# A minibinder against Spt4: mutations across a helix and strand interface

The starting design was a 94-residue minibinder, modelled with its first helix lying against the target and its first strand hydrogen bonded to the target's backbone. The target was transcription elongation factor Spt4 from Candidatus Marsarchaeota.

Target sequence: MPAKSSTLKACKVCKFLNPIKAVVCENCGAQKFSEAWSGLIIIYDPNNSQIARTLSITKRGKYALELY

Starting design: SSDDDDDFLVEFIELLYKFLGPNYGFDLNVGGSIEVLKGKVMTKKETLDFADDVEEEAKEAGNKKLARLARRFRRWVKRQKDPVNLVIEPVDDD

Co-folded model of the target and the binder:
């Protein structure tokens, strides 16, 4: 089952989780989104996160693991 | 790949997420300050214990792949010379 929050959608370019009403991704500026996503990664300290390193995440925030 | 342990870490988190369900967010930190981290921040010892629990639970559930990844994750954590913090945050609970 995708994440329980109906208030977030994932950027198709960077997987950053944006408010459902967002027109542009707050992280990368893209305008393509998926409301069907699963997996939550929460990055508070991207410089020391092994997950952020692997996924090339540079900014704090919430990211989806998978998009559908 | 054994050349790049990073791939296994993401795979472990993916399977762990599916195993625990969608109510949790995850991160894994090495060498940073815990002051900027939120949610349940595990020490290295707690992370090792957690990995043991996941391996046991995965074996009981018949999830052999997650069990093998949890064992590998535990070994990876033990090798780290810097502090290791596994972060688990409830999605709807703060």
């Amino acid at each position: 089952m995708p994440a329980k929050s109906s208030t977030l959608k994932a950027c198709k370019v960077c997987k950053f989780l944006n408010p459902i009403k967002a027109v542009v991704c707050e992280n990368c500026g893209a305008q393509k989104f998926s409301e069907a996503w699963s997996g939550l990664i929460i990055i508070y300290d991207p410089n020391n996160s092994q997950i952020a390193r692997t996924l090339s995440i540079t900014k704090r925030g919430k990211y989806a693991l998978e998009l559908y | 790949s054994s050349d790049d342990d990073d791939d296994f870490l993401v795979e472990f988190i993916e399977l762990l997420y599916k195993f625990l369900g969608p109510n949790y967010g995850f991160d894994l930190n090495v060498g940073g300050s815990i002051e900027v981290l939120k949610g349940k921040v595990m020490t290295k010892k707690e992370t090792l214990d957690f990995a043991d629990d996941v391996e046991e639970e995965a074996k009981e559930a018949g999830n052999k792949k997650l069990a093998r990844l949890a064992r590998r994750f535990r070994r990876w954590v033990k090798r780290q010379k810097d502090p290791v913090n596994l972060v688990i945050e409830p999605v709807d609970d703060d």

Nothing here was measured: the structures and effects on binding are a prediction model's estimates, presumably sensible ones. Target residues are labelled as such below, and all others belong to the binder.

In helix 1, Asp6 and Val10 rested against target Thr54, with Val10 also reaching target Leu55. Tyr17 lay over target Ser38 and Gly39, and Lys18 formed a salt bridge with target Glu66. In strand 1, the backbone of Phe26 paired with target Leu40 and Ile42, that of Leu28 with target Gln50, and that of Val30 with target Asn48. Trp76 in helix 3 met target Gln50, Glu89 in strand 3 hydrogen bonded to target Tyr44, and several loop residues added contacts. Each design was made from the best one so far, called the parent sequence, and compared with it.

## Helix 1 and the flanking loops

Mutating Asp6 to Pro was predicted to be helpful. The aspartate had leaned on target Thr54, which the proline only grazed. Farther along helix 1, Tyr17 gained contact with target Leu40 and lost its hydrogen bond to the backbone of target Gly39. Proline is often comfortable at the beginning of a helix, so the benefit may have come from backbone shape. This design became the parent sequence.

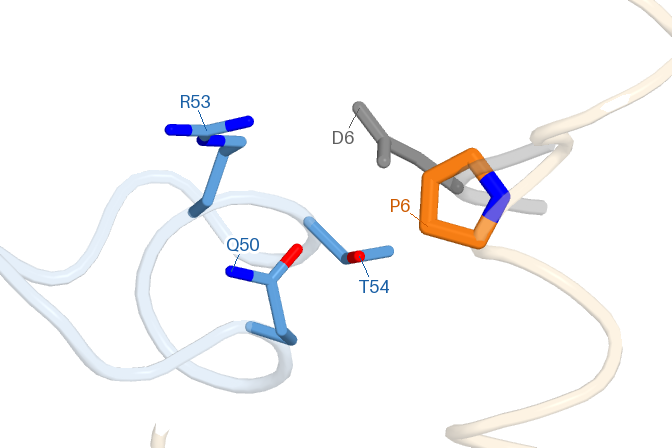
Asp6 to Pro beside target Gln50, Arg53 and Thr54, with the old side chain in gray, the new one in orange and target residues in blue. Only one of the repeated predictions is pictured each time, with dashes for its possible hydrogen bonds; the text counts only contacts that most of the models share.

Changing Lys38 to Ile gave a far poorer predicted binder. Both side chains lay against target Tyr44, so the contacts did not explain the drop. A stiff, branched residue may have suited this loop less well than a flexible, charged one.

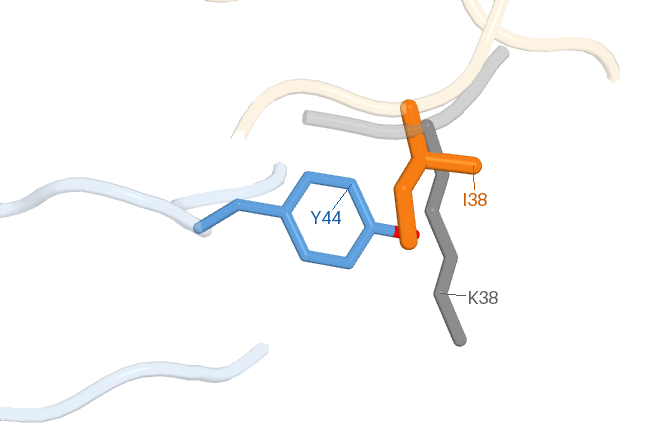
Lys38 to Ile, next to target Tyr44.

Val91 to Leu was predicted to be harmless, though no real gain. Either residue in this loop touched target Leu40, suggesting that the hydrophobic contact could accommodate a slightly longer side chain. The parent sequence kept valine.

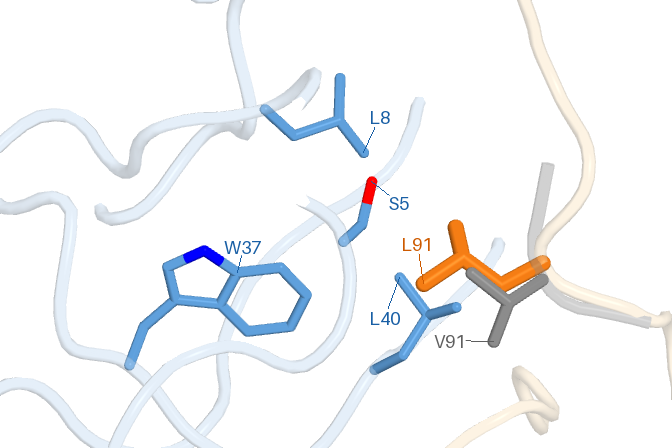
Val91 to Leu, with target Ser5, Leu8, Trp37 and Leu40.

The design carrying Leu9 to Ala was inferior by the score. From helix 1, leucine had brushed target Gln50 and Ile51, and alanine kept only a faint contact with the latter. Leu28 picked up target Ile51, while Asp27 lost target Ile43. Leucine's bulk may have helped seat the helix despite its light contact, and it was retained.

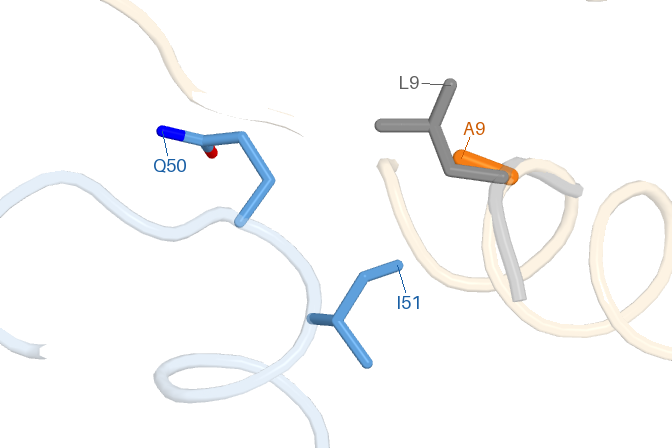
Leu9 to Ala, near target Gln50 and Ile51.

Replacing Glu14 with Leu produced a better predicted binder. Glutamate had placed a negative charge from helix 1 close to target Glu66, whereas leucine nestled against target Ser38, Leu65 and Glu66. The mutation probably relieved repulsion and added hydrophobic packing at once. Leu28 again gained target Ile51 and Asp27 lost target Ile43, shifts that had also accompanied the previous, poorer design and so explained little. Leu14 joined Pro6 in the parent sequence.

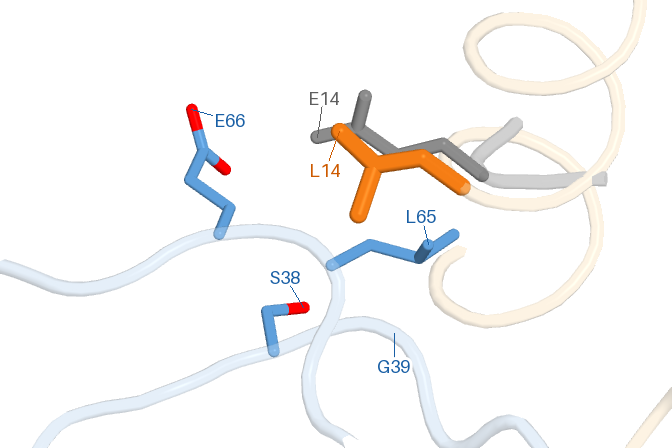
Glu14 to Leu, among target Ser38, Gly39, Leu65 and Glu66.

## Strand 1 and the surroundings of target Gln50

Phe26 to Val was predicted to be very harmful. The backbone hydrogen bonds to target Leu40 and Ile42 survived, while contact with target Ile51 passed from Leu28 to Ile13. Valine generally suits a strand, so the likelier problem was the missing ring, which may have supported the packing around the paired backbones.

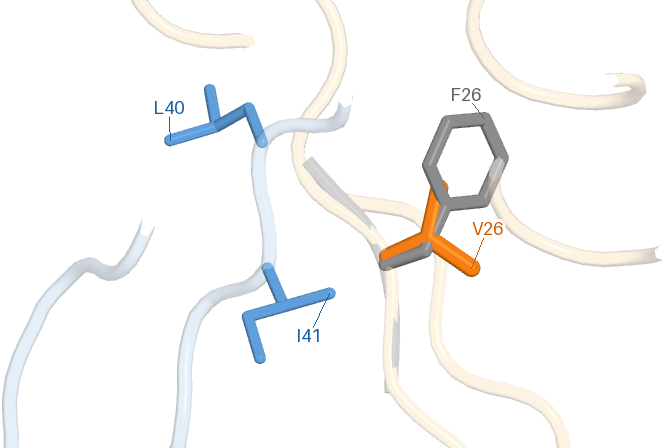
Phe26 to Val, alongside target Leu40 and Ile41.

With Asp27 mutated to Ile, the design was far inferior by the score. Aspartate had hydrogen bonded to target Ser49, which a hydrocarbon side chain cannot do. The variant could not be placed reliably on the target, so the loss of that bond remained a plausible cause only.

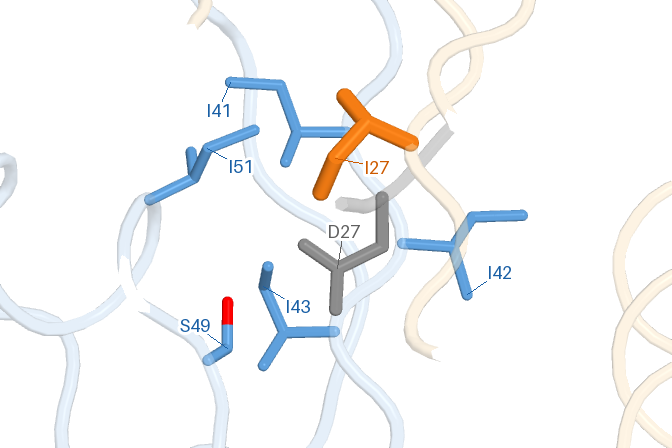
Asp27 to Ile, with target Ile41, Ile42, Ile43, Ser49 and Ile51.

Trp76 to Thr made a much poorer predicted binder. The broad indole had reached from helix 3 to target Gln50, while the small threonine found no lasting contact. Leu28 also lost target Ile51. New contacts of Leu9, Asp27 and Val87 with target Ile51, Ile43 and Tyr44, respectively, apparently could not make up for the ring.

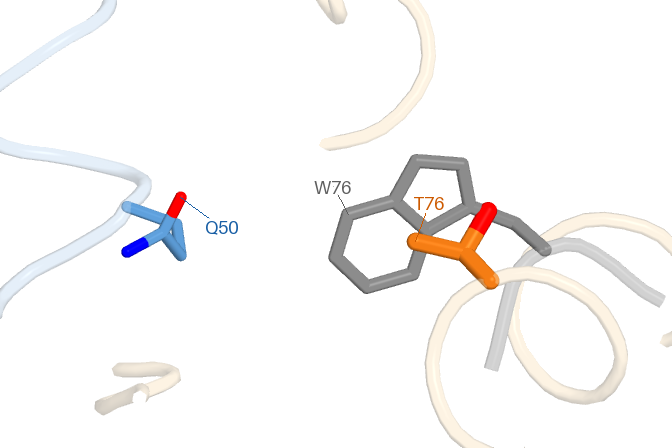
Trp76 to Thr, beside target Gln50.

The mutation Leu9 to Tyr was predicted to be strongly harmful. In the current parent sequence, leucine sat against target Gln50. Tyrosine touched both target Gln50 and Ile51, but Val10 lost its contact with target Leu65. Together with the alanine result, this suggested a space fitted to a medium aliphatic side chain. The parent sequence stayed as it was.

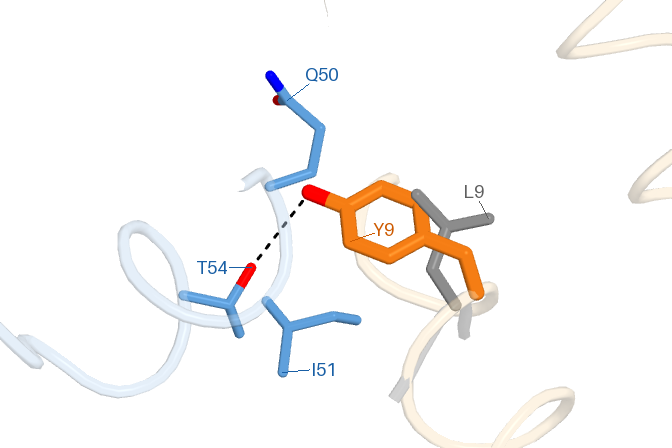
Leu9 to Tyr, with target Gln50, Ile51 and Thr54.

## From helix 1 through the loop into strand 1

A design combining Tyr17 to Ser with Phe26 to Asp was far inferior by the score. Tyr17 had covered target Ser38, Gly39 and Leu40, and Phe26 had paired with the target's backbone. With small polar residues in place of both rings, no dependable complex emerged. Lost hydrophobic surface was a likely cause, but the effects of the two mutations could not be separated.

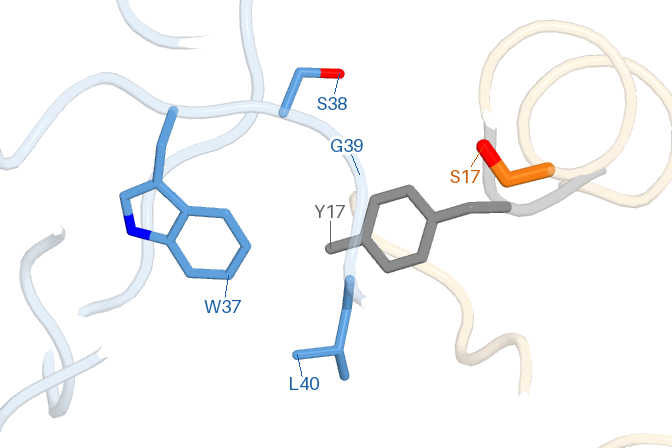
Tyr17 to Ser, with target Trp37, Ser38, Gly39 and Leu40.

Pro22 to Glu yielded a far poorer predicted binder. Proline had only skimmed target Lys4, and although glutamate might in principle attract a lysine, the variant's position on the target was uncertain. So slight a contact did not explain the loss. Proline may instead have shaped the loop between helix 1 and strand 1.

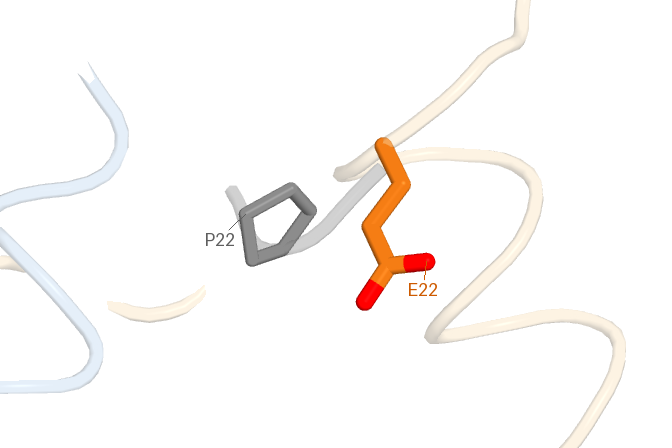
Pro22 to Glu, with the variant laid onto the earlier design's pose and no target residue near enough to draw.

Changing Tyr17 to Phe was predicted to be very harmful. Without its hydroxyl, the ring kept target Gly39 but lost target Ser38 and Leu40. Other losses ran along the helix: Val10 left target Thr54, Leu14 left target Ser38, and the salt bridge from Lys18 to target Glu66 disappeared. The hydroxyl seemed to help position the whole helix, even though its original hydrogen bond had gone when Pro6 was introduced.

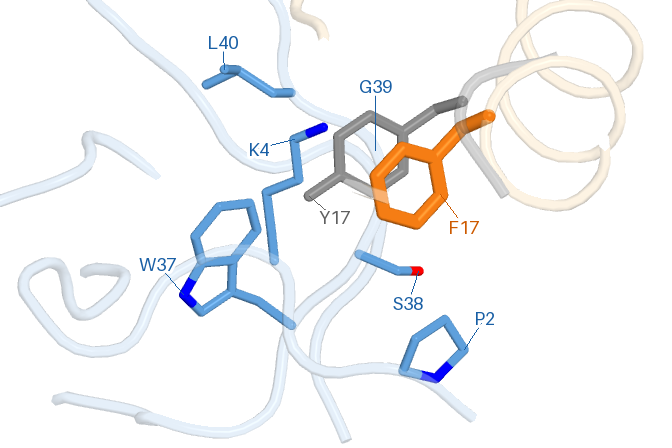
Tyr17 to Phe, with target Pro2, Lys4, Trp37, Ser38, Gly39 and Leu40.

Together, Pro22 to Asp and Asn29 to Gln gave a much poorer predicted binder. Pro22 had been just within reach of target Lys4, and Asn29 had rested on target Asn48; the new design had no trustworthy placement. Losing proline might have been enough, as with glutamate at that position, so the effect of the longer amide at position 29 remained unknown.

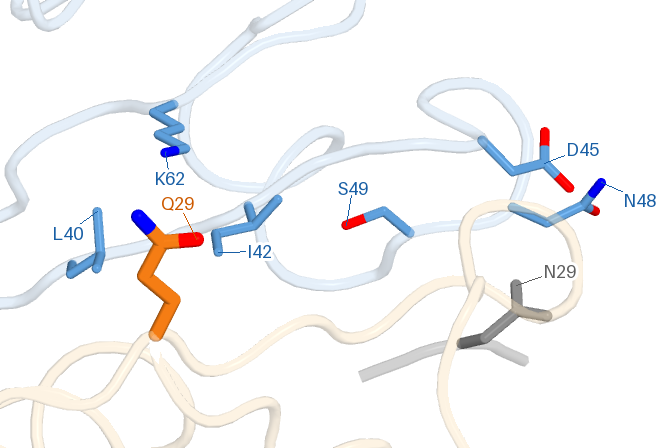
Asn29 to Gln, with the variant laid onto the earlier design's pose, near target residues including Asp45, Asn48 and Ser49.

Pro6 to His was inferior by the score. Proline by now lay against target Gln50. Histidine hydrogen bonded to that residue and also touched target Thr54, but Val10 lost target Leu55 and Leu28 lost target Ile51. The added polar contact appeared to cost hydrophobic packing nearby, consistent with proline seating the helix better than either histidine or aspartate.

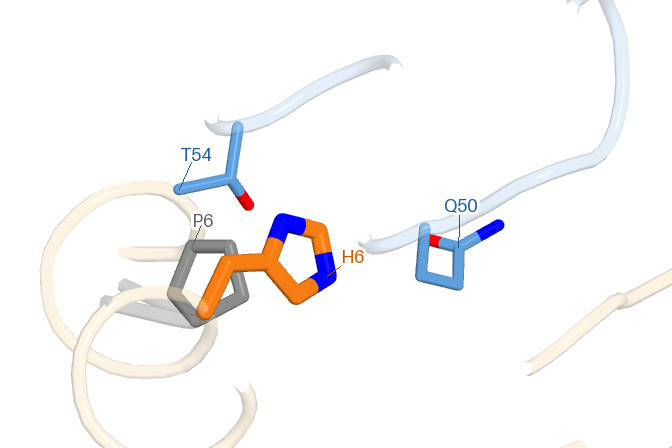
Pro6 to His, beside target Gln50 and Thr54.

Mutating Phe26 to Ser was predicted to be severely harmful. Where the parent sequence had paired with target Leu40 and Ile42, this design settled into no reliable arrangement. Serine offers the same backbone groups as phenylalanine, so the result, like that for valine, pointed to a need for a large hydrophobic side chain. None of these mutations was carried forward.

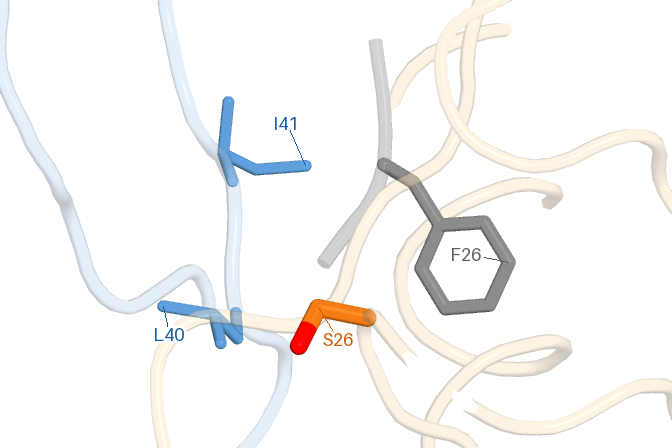
Phe26 to Ser, with the variant laid onto the earlier design's pose beside target Leu40 and Ile41.

## Around target Ile51 and the edges of the interface

The design with both Ile13 to Phe and Leu37 to Ala was superior by the score. In helix 1, isoleucine had contacted target Leu65, whereas phenylalanine met target Ile51. In the loop, alanine gave up leucine's faint contacts with target Tyr44 and Asp45. Ile34 and Val36 took over from Lys38 against target Tyr44, and Asp94 gained a salt bridge with target Lys62, while Val10 lost target Thr54 and Val36 lost target Asp45.

The ring may have filled the hydrophobic surface better, or the smaller alanine may have let the loop resettle. Neither mutation was tested alone, and both entered the parent sequence.

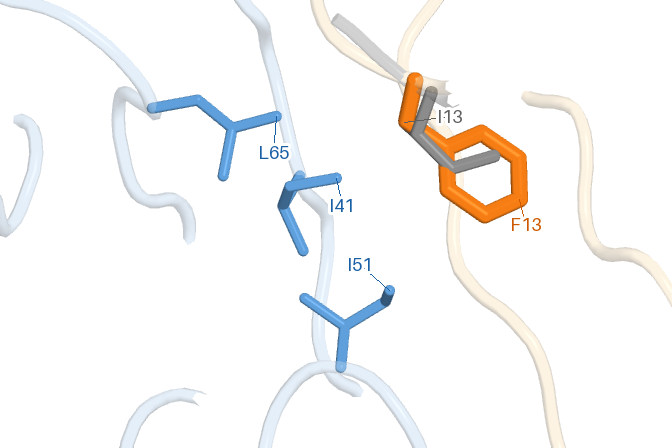
Ile13 to Phe, among target Ile41, Ile51 and Leu65.

Pairing Leu9 to Ala with Asp94 to Ala was predicted to be very harmful. Neither alanine held a steady contact, so the packing against target Gln50 and the salt bridge to target Lys62 both vanished, although Val10 regained target Thr54. Alanine at position 9 had already been unfavorable in an earlier parent sequence, so the drop could not be assigned to the salt bridge alone.

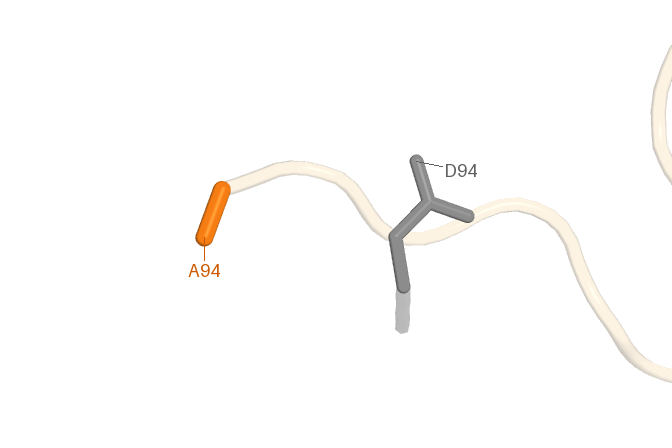
Asp94 to Ala, with the old binder laid onto the new pose and no target residue close enough to draw.

Leu28 to Gly resulted in a far poorer predicted binder. Leucine's backbone had hydrogen bonded to that of target Gln50, and the glycine variant had no well-defined position on the target. Glycine removes side-chain packing and frees the backbone, either of which could have unsettled strand 1.

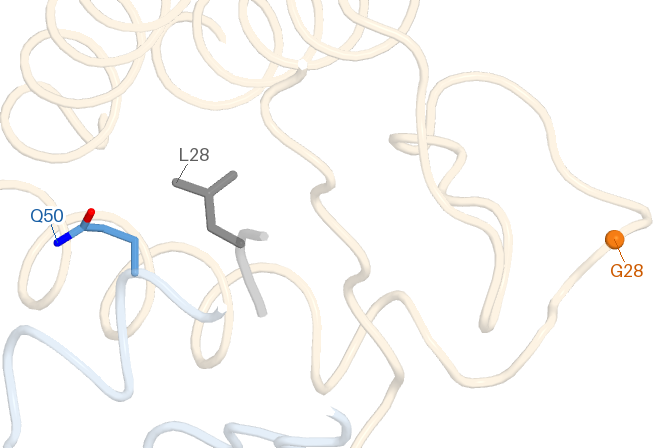
Leu28 to Gly, with the variant laid onto the earlier design's pose near target Gln50.

Tyr24 to Phe left the design about level by the score. Both rings in strand 1 made only glancing contact with target Leu40, which suggested little role for this hydroxyl. The salt bridge between Asp94 and target Lys62 was lost without evident cost. The parent sequence kept tyrosine.

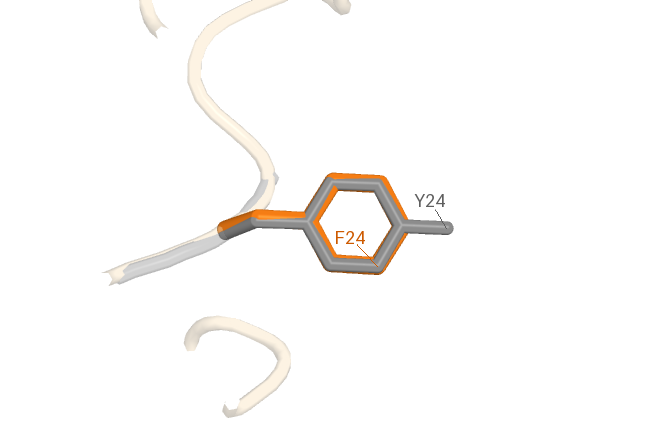
Tyr24 to Phe, with no target residue near enough to be shown.

## The whole interface

The best design overall carried Asp6 to Pro, Ile13 to Phe, Glu14 to Leu and Leu37 to Ala. It was a far better predicted binder than the starting design, and its interface was modelled with confidence.

Final design: SSDDDPDFLVEFFLLLYKFLGPNYGFDLNVGGSIEVAKGKVMTKKETLDFADDVEEEAKEAGNKKLARLARRFRRWVKRQKDPVNLVIEPVDDD

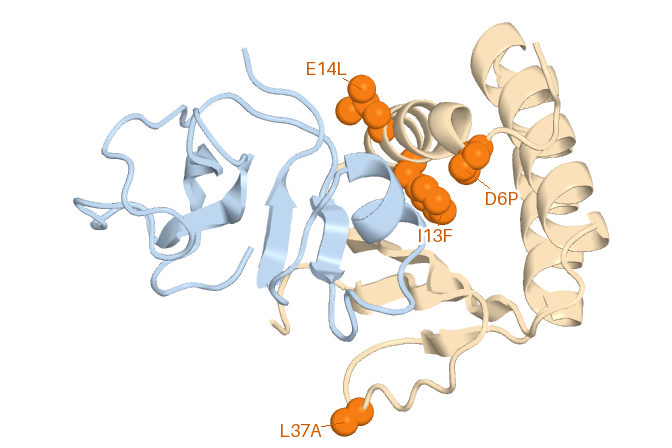
The whole final complex, with the target in pale blue, the binder in pale orange and side chains that differ from the start as orange spheres.

The predictions favored a largely hydrophobic helix face against target Ile51, Leu55 and Leu65. That face began with proline at position 6 and continued through a medium-sized leucine at 9, valine at 10 and phenylalanine at 13, the last supported only together with Ala37. Near target Glu66, leucine at 14 was preferred to a like charge, while Lys18 supplied the opposite charge. Position 17 called for tyrosine, hydroxyl included, over target Ser38 to Leu40.

Alongside the helix, the predictions favored a strand bonded to the target's backbone, with a large aromatic residue at 26, aspartate at 27 for target Ser49, and leucine rather than glycine at 28. Tryptophan at 76 was favored against target Gln50, and Pro22 and Lys38 were worth keeping for reasons their contacts did not reveal. Positions 24 and 91 tolerated conservative changes, and the salt bridge from Asp94 appeared dispensable.

The changes to avoid, by these predictions, were shrinking the large side chains at 26, 28 and 76, making position 9 much smaller or larger, putting an acid at 14 or 22, and placing isoleucine at 27 or 38.